# Design review: a nanobody against Omp16 of *Algibacter lectus*

The target is Omp16, an outer membrane lipoprotein from *Algibacter lectus*; the sequence shown may be one domain of it. The binder is a nanobody. Residues are numbered sequentially along each chain shown, not by an antibody scheme.

Target, Omp16: MDTDGKPIAFVETDSDGNYDINIDRDTDYKLQVTKDGYIEDSRDITSKNIDKNVSTITEDFVLNKIQEPTPTVEPYPIVELAPIYFDFDKSTIRDQDTDGLNRIVDLMLNTYPEMAIEIESHTDSRGPAEYNKRLSVKRAKSTYNYLIEHGVNKDRIVSFKGLGEEQLVNECDGSIKCSKAQHELNRRTQFIVSKIK

Starting nanobody: EVQLVESGGGLVQAGGSLRLFCAASGFTLDDSMVAWLRQAPGKRREWVALISVEGDTLYADSVKDRFTISRDNAKNTVSLQMNSLKPEDTAIYFCARFSEDSGPLWGQGTQVTVSS

Modelled complex:
Amino acid sequence: MDTDGKPIAFVETDSDGNYDINIDRDTDYKLQVTKDGYIEDSRDITSKNIDKNVSTITEDFVLNKIQEPTPTVEPYPIVELAPIYFDFDKSTIRDQDTDGLNRIVDLMLNTYPEMAIEIESHTDSRGPAEYNKRLSVKRAKSTYNYLIEHGVNKDRIVSFKGLGEEQLVNECDGSIKCSKAQHELNRRTQFIVSKIK
Amino acid sequence: EVQLVESGGGLVQAGGSLRLFCAASGFTLDDSMVAWLRQAPGKRREWVALISVEGDTLYADSVKDRFTISRDNAKNTVSLQMNSLKPEDTAIYFCARFSEDSGPLWGQGTQVTVSS
Repeated sequence: MDTDGKPIAFVETDSDGNYDINIDRDTDYKLQVTKDGYIEDSRDITSKNIDKNVSTITEDFVLNKIQEPTPTVEPYPIVELAPIYFDFDKSTIRDQDTDGLNRIVDLMLNTYPEMAIEIESHTDSRGPAEYNKRLSVKRAKSTYNYLIEHGVNKDRIVSFKGLGEEQLVNECDGSIKCSKAQHELNRRTQFIVSKIK
Repeated sequence: EVQLVESGGGLVQAGGSLRLFCAASGFTLDDSMVAWLRQAPGKRREWVALISVEGDTLYADSVKDRFTISRDNAKNTVSLQMNSLKPEDTAIYFCARFSEDSGPLWGQGTQVTVSS
């Protein structure tokens, strides 16, 4: 199955319990194993960042019988949400960042309908620290309002806050000269998944 | 030539008023964040007031409700109206411009002295 849940291949194990499936490079997959009377197991696998000389990935499964009423703990997928960025001295959502926000909205409404997030927004190091704290709060509020206006229930957003210039992603703290692009990396809103379920 | 020049400083009695001006030459202030900072003898430079590109204003707690920052784009200036002055407001006052394309630009400063 690919990451959107559509099956792309099906294989039955041979008499020794072996199986092979051809996959594309640089792609995420979910491998699902089923057997009647056993707890279904699945694992995410990726061909991304694999040495080009490696042609085979091996995954082995051990299935457990269904045991009632005790539930088993299954591994959860890791969900990381890409940040969005802001122009200098602005708290408005840039047109180029709306695609990223709309993907987050879709994820929260359709794929993970119980996901909850925290919003943390930041500035670069230019300007007074007290102003940057307030600007980052405005950025967090703009991001929050965008999500709410596009259908995310406010109970799904645990908190939104501004951290000013307290958590830079690089060394652009005013002690060295940095490029326009290096400063832009700090003018951001980050999304922290606090609940997937 | 690109520069900021402050004016309007001087000596004033406590309770009095002064208006400081920050004039830009060689560039326009209307697309810049501008701040007033001050430095008292033996102290670090501290921010006093700022005005954003969009006209939002912020003030240090110590000057809130006494000082007003405003922008005049037609004259290419930013001003700081200082009312109800106190001896602790005595400092050199600097204006600074912040933009995405360059580092901060500082003026030379203007002295404000408030006598008791």

Structures and outcomes alike are computed here; none has been measured.

## The site on the target

The target surface considered here combines loops and helices. F88, D89 and K90 sit in one loop, R126, G127 and P128 in another, and R187 in a third. E130, Y131, R134 and K180 lie in helices. Chemically it is a mixed surface: F88, Y131 and P128 offer nonpolar area, K90, R126, R134, K180 and R187 are basic, and D89 and E130 are acidic.

Each variant below is compared with the parent, meaning the best design so far. The first parent is the starting nanobody, for which the model gives no reliable placement on the target, so its contacts are unknown.

## CDR2 and the middle of CDR3

Variant 1 carries L50E in CDR2 and E100R in CDR3. The first replaces a nonpolar side chain with an acidic one; the second turns a negative charge into a positive one. What the old residues touch can't be said. The pair is predicted to be deleterious, and the starting design remains the parent. The variant has no trustworthy pose either, so any reason is tentative: an arginine at 100 may be repelled by a site this rich in lysine and arginine.

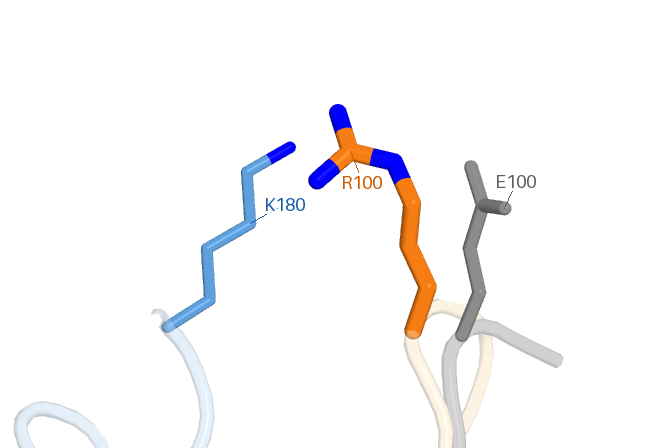
Close-up of E100R, with the old binder laid onto the new pose: old side chain gray, new one orange, and the target's K180 blue. Dashes in these pictures mark polar contacts in a single prediction; only those that persist from model to model count as bonds in the text.

Variant 2 stays within CDR3 with F98L and E100L, exchanging an aromatic ring and an acid for two leucines. The parent's contacts at both positions are still unknown. This variant, too, is predicted to diminish binding, and the parent is unchanged. Again no dependable pose emerges. The loss of negative charge at 100, opposite a basic surface, is one plausible cause, but the two edits can't be separated.

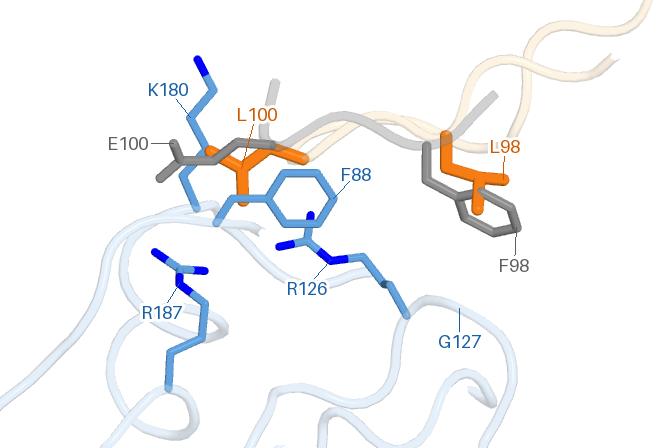
Close-up of F98L and E100L with target residues F88, R126, G127, K180 and R187.

Variant 3 pairs L58V in CDR2 with F98Y in CDR3. One trims a nonpolar side chain; the other adds a hydroxyl to an aromatic ring. Neither old residue has a known contact. The combination is predicted to be beneficial and becomes the new parent. The binder now has a confident modelled pose, with V58 against the target's Y131 and R134, and Y98 against R126, G127 and P128. Tyrosine may suit that loop because it offers both a ring and a polar group, though the gain belongs to the pair.

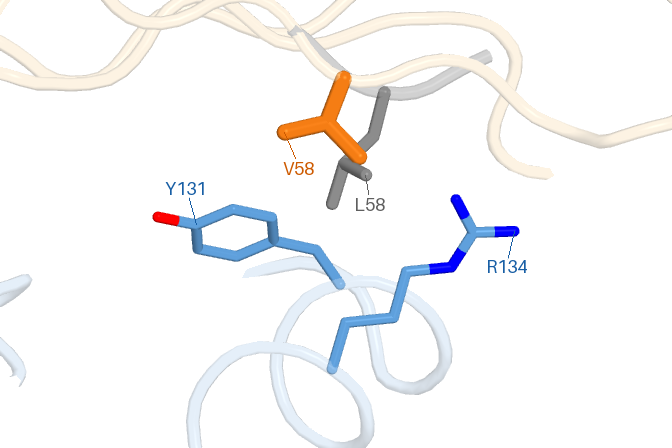
Close-up of L58V with target residues Y131 and R134.

## CDR1 and CDR3 against the F88 and R126 loops

Variant 4 brings M33F in CDR1 and Y98N in CDR3. In the parent, M33 lies against the target's F88, D89 and Y131, while Y98 covers R126, G127 and P128. Binding is predicted to fall sharply, and the parent stays. The model no longer places the binder with confidence, so the new side chains have no contacts to report. Asparagine is small and polar and lacks tyrosine's aromatic surface, which may explain part of the loss; the share due to M33F is unknown.

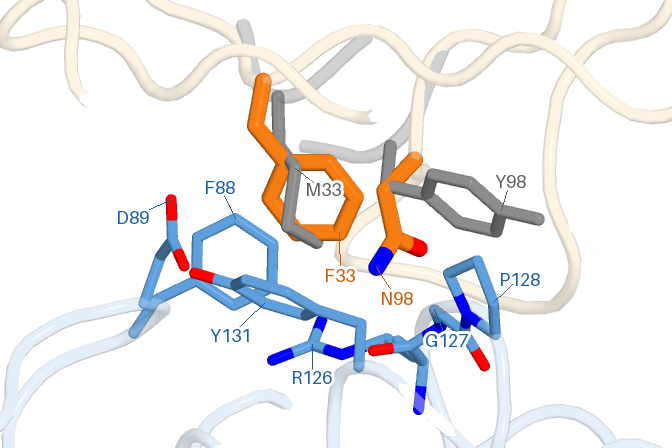
Close-up of M33F and Y98N, with the variant laid onto the earlier design's pose and target residues F88, D89, R126, G127, P128 and Y131.

Variant 5 holds Y98R and E100W, both in CDR3. Y98 covers the R126 to P128 loop as before. E100 rests on F88 and K180, forms a salt bridge with R187, and hydrogen-bonds to R126 through its backbone. The double edit is predicted to be severely damaging, so the parent is kept, and the confident pose is gone. Charge offers a likely reason: the variant puts a positive side chain beside R126 and removes the negative one that pairs with R187.

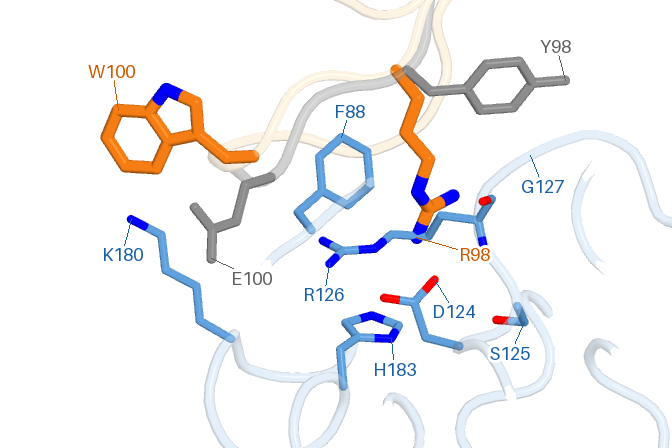
Close-up of Y98R and E100W, with the variant laid onto the earlier design's pose and target residues F88, D124, S125, R126, G127, K180 and H183.

Variant 6 combines S52D and Y59F in CDR2 with Y98I in CDR3. S52 makes only slight contact with D89 and Y131, Y59 hydrogen-bonds to R134 through its backbone, and Y98 sits on the R126 loop. The set is predicted to be highly deleterious; the parent does not change. With no reliable pose, the three edits can't be ranked. One possible contributor is S52D, which sets a negative charge near the target's own acidic D89.

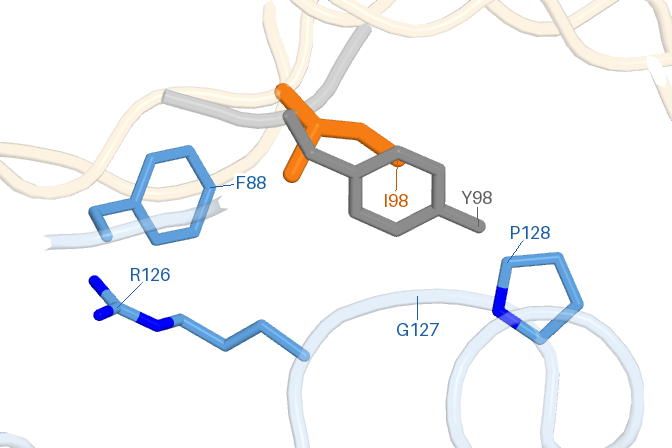
Close-up of Y98I with target residues F88, R126, G127 and P128.

Variant 7 makes two CDR1 edits, M33H and A35S. M33 lies against F88, D89 and Y131, and A35 just reaches P128. Predicted binding is strongly diminished, and the parent carries on. The pose is again uncertain. Both edits add polarity where the parent is nonpolar, which may suit F88, Y131 and P128 less well.

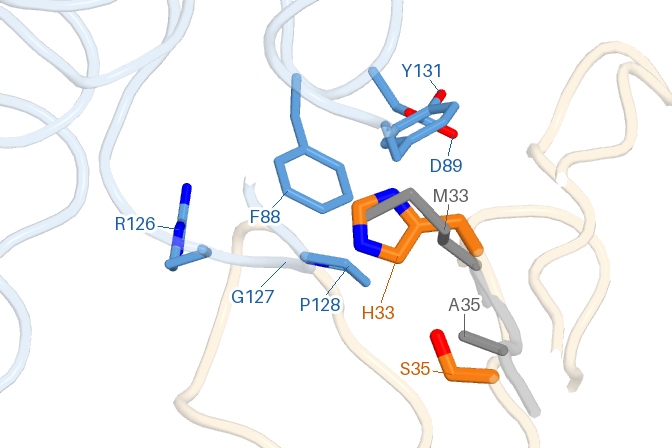
Close-up of M33H and A35S with target residues F88, D89, R126, G127, P128 and Y131.

## CDR2 beside D89, K90 and R134

Variant 8 joins M33D in CDR1 to E54Y in CDR2. M33 has the contacts already described, and E54 has a marginal one with the target's K90. The pair is predicted to be damaging, and the parent is retained. The model offers no firm pose. An aspartate at 33 would place a negative charge near D89, a likely source of repulsion, while E54Y also gives up an acid close to a lysine.

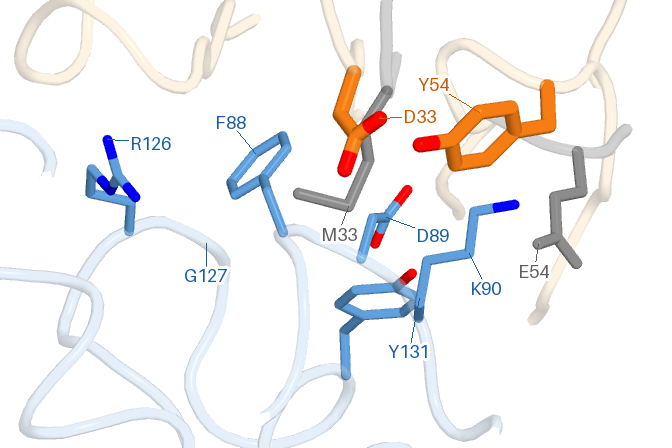
Close-up of M33D and E54Y with target residues F88, D89, K90, R126, G127 and Y131.

Variant 9 includes V58Q in CDR2 with Y98F and S99T in CDR3. V58 packs against Y131 and R134, Y98 covers R126, G127 and P128, and S99 lightly touches F88 and R126. Together they are predicted to be very damaging, leaving the parent in place. Confidence in the pose is lost. Y98F removes only a hydroxyl, so that group may matter, but V58Q and S99T are equally open suspects.

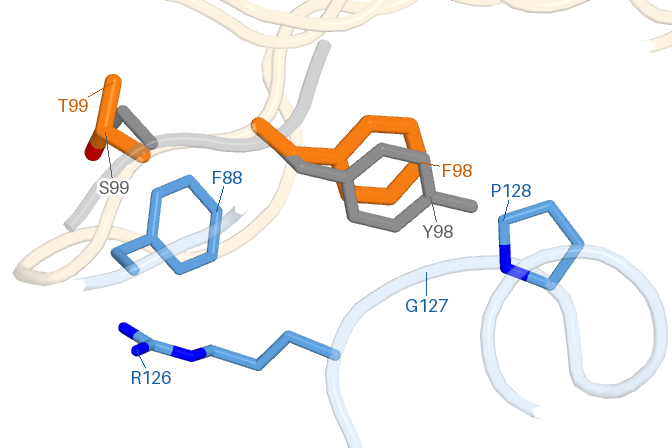
Close-up of Y98F and S99T with target residues F88, R126, G127 and P128.

Variant 10 has S52F in CDR2 and S99G in CDR3. Both serines have only light contacts, S52 with D89 and Y131, S99 with F88 and R126. The prediction is a large drop in binding, and the parent stands. No settled pose is available to show where F52 goes. Phenylalanine is much bulkier than serine and may crowd this part of the interface.

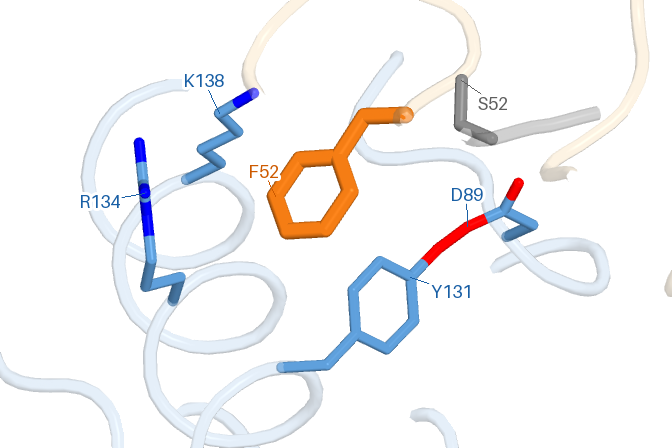
Close-up of S52F with target residues D89, Y131, R134 and K138.

Variant 11 sets V53T in CDR2 alongside G103P in CDR3. V53 packs on D89 and hydrogen-bonds to it through its backbone; G103 has no steady contact with the target. This variant is predicted to be advantageous and becomes the new parent. T53 keeps both of the old interactions and adds a further hydrogen bond to D89, while P103 still touches nothing. Threonine's hydroxyl, which valine lacks, probably accounts for the extra bond. Whether G103P helps is unresolved.

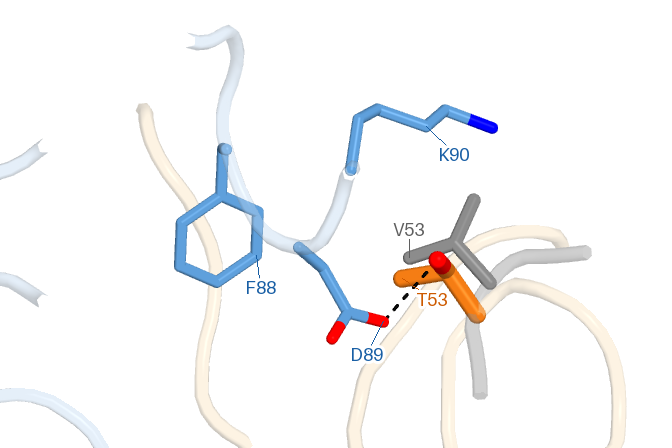
Close-up of V53T with target residues F88, D89 and K90.

## CDR1 and CDR2 around Y131

Variant 12 contains M33E in CDR1 and L50Y in CDR2. In the current parent, M33 packs on D89 and Y131, and L50 on P128 and Y131. The two edits are predicted to be strongly deleterious, and the parent persists. The binder's placement becomes unreliable. As with aspartate at this position, glutamate at 33 would bring negative charge near D89; L50Y's separate effect is unknown.

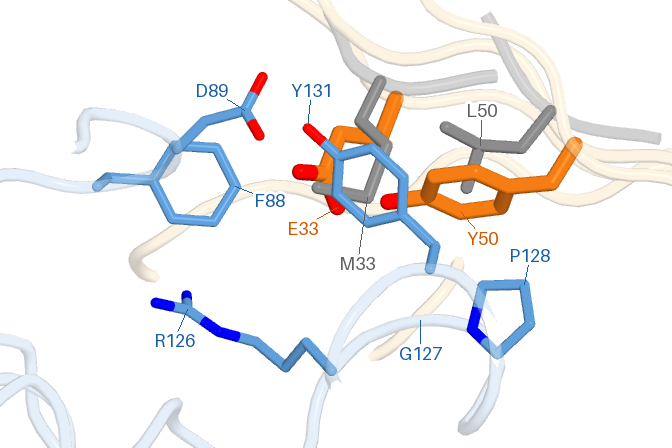
Close-up of M33E and L50Y with target residues F88, D89, R126, G127, P128 and Y131.

Variant 13 alters CDR2 twice, with L50M and V58R. L50 rests on P128 and Y131, V58 on Y131 and R134. A marked loss of binding is predicted, so the parent remains. No confident pose survives. V58R would set a positive charge near the target's R134, whereas L50M exchanges one nonpolar side chain for another, so V58R looks the likelier problem, though neither was tested alone.

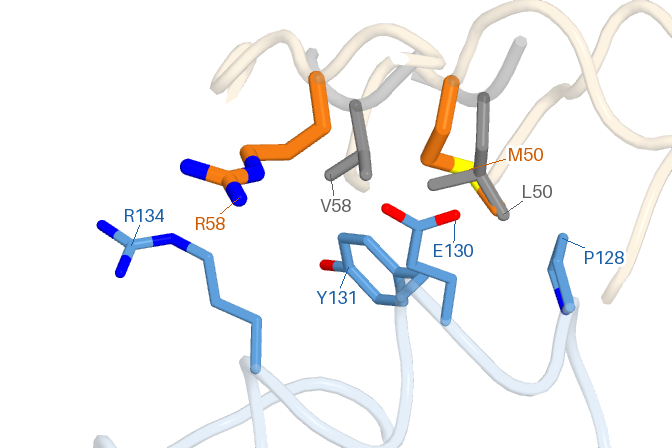
Close-up of L50M and V58R with target residues P128, E130, Y131 and R134.

## CDR3 and the basic cluster

Variant 14 links A35V in CDR1, S52G in CDR2 and E100D in CDR3. A35 grazes P128 and S52 packs on Y131. E100 lies on F88 and K180, with a salt bridge to R187 and a backbone hydrogen bond to R126. The trio is predicted to be deleterious, and the parent holds. Here the pose can be read: V35 packs more fully on P128, and D100 keeps its contacts while adding salt bridges to R126 and K180. Only G52 touches less, with slight contact to D89 and Y131. That lost contact may contribute, but the contacts as a whole don't explain the result.

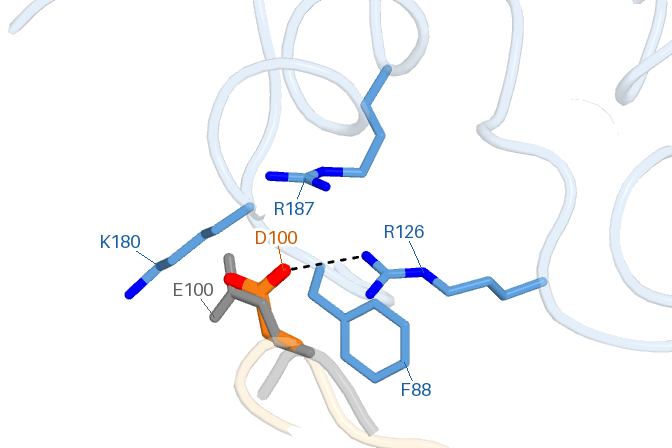
Close-up of E100D with target residues F88, R126, K180 and R187.

Variant 15 puts D30E in CDR1 together with E100D in CDR3. D30 has no steady target contact, and E100 is as just described. The pair is predicted to boost binding and becomes the new parent. D100 retains its packing, its backbone hydrogen bond and the salt bridge to R187, and gains one to R126. Aspartate keeps the negative charge, which suits these basic neighbors. E30 still touches nothing, so its part is unclear. This result also makes E100D a less likely culprit in the preceding variant.

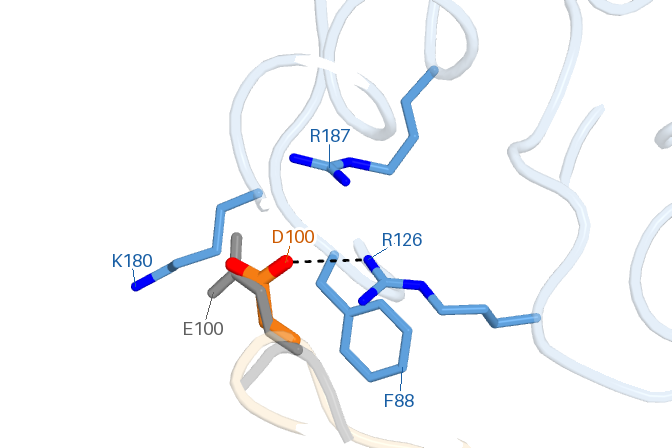
Close-up of E100D in this variant, with target residues F88, R126, K180 and R187.

## The outer turns of CDR1 and CDR2

Variant 16 takes D31G and S32D in CDR1 and T57P in CDR2. None of the three old residues has a steady contact with the target. The set is predicted to be advantageous and is carried forward as the parent. The new residues make no steady contact either, and nearby V58 loses its packing on R134 while keeping Y131. The contacts therefore don't explain the gain. An effect on the binder's own loops is possible, since proline is more rigid than threonine, but that is conjecture.

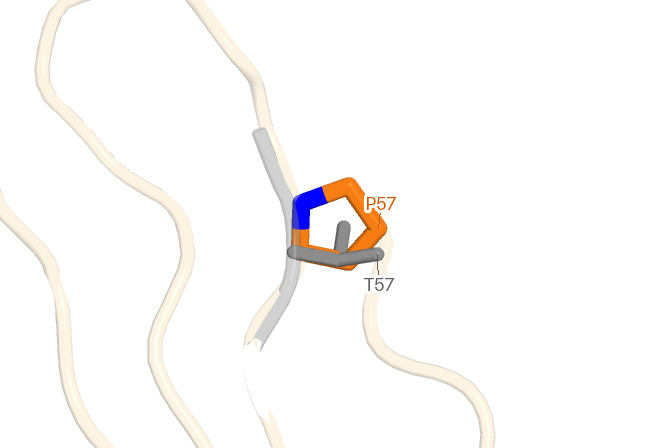
Close-up of T57P, with no target residue close enough to be drawn.

## The selected design

Variant 16 is the overall best, predicted to be far better than the starting nanobody, with a confident modelled interface.

Final nanobody: EVQLVESGGGLVQAGGSLRLFCAASGFTLEGDMVAWLRQAPGKRREWVALISTEGDPVYADSVKDRFTISRDNAKNTVSLQMNSLKPEDTAIYFCARYSDDSPPLWGQGTQVTVSS

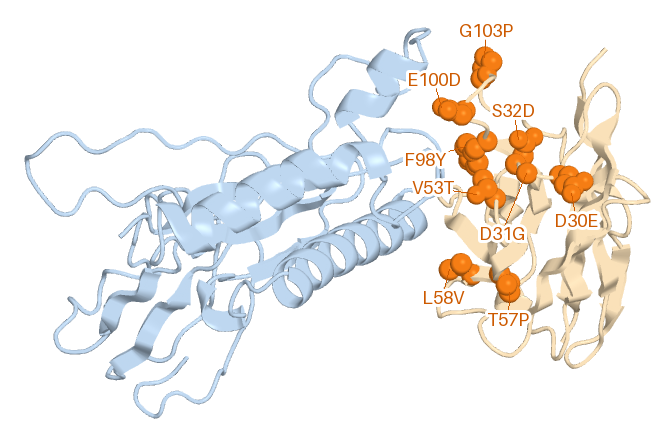
The whole final complex, target pale blue and binder pale orange, with side chains that differ from the start shown as orange spheres.

## What this target wants from a binder

The predictions favor a nonpolar center with charged and polar groups around it. Against F88, P128 and Y131, the final design uses M33, A35, L50 and V58, with framework W47 also covering P128, E130, Y131 and R134. Acidic, histidine and phenylalanine replacements at 33 all accompany losses, as do glutamate, tyrosine and methionine at 50. At 58, valine is favored, while glutamine and arginine appear only in losing variants.

At 98, the predictions favor tyrosine over the R126 to P128 loop; leucine, asparagine, arginine, isoleucine and phenylalanine all occur in variants that lose. Position 100 calls for an acid facing R126 and R187. Aspartate appears in one gain and one loss, but arginine, leucine and tryptophan only in losses. Other acids match basic residues in the final model: E54 with K90, D61 with R134, and D101 with K180. At 53, threonine is favored for its hydrogen bonding to D89.

The patterns to avoid are positive charge near R126 or R134, negative charge at 33 near D89, and changes to the small residues S52 and S99, which never appear in a gain. Since every variant combines edits, these remain leanings. Single edits at 33, 50, 98 and 100 would test them best, and the gains from edits without target contact still need an explanation.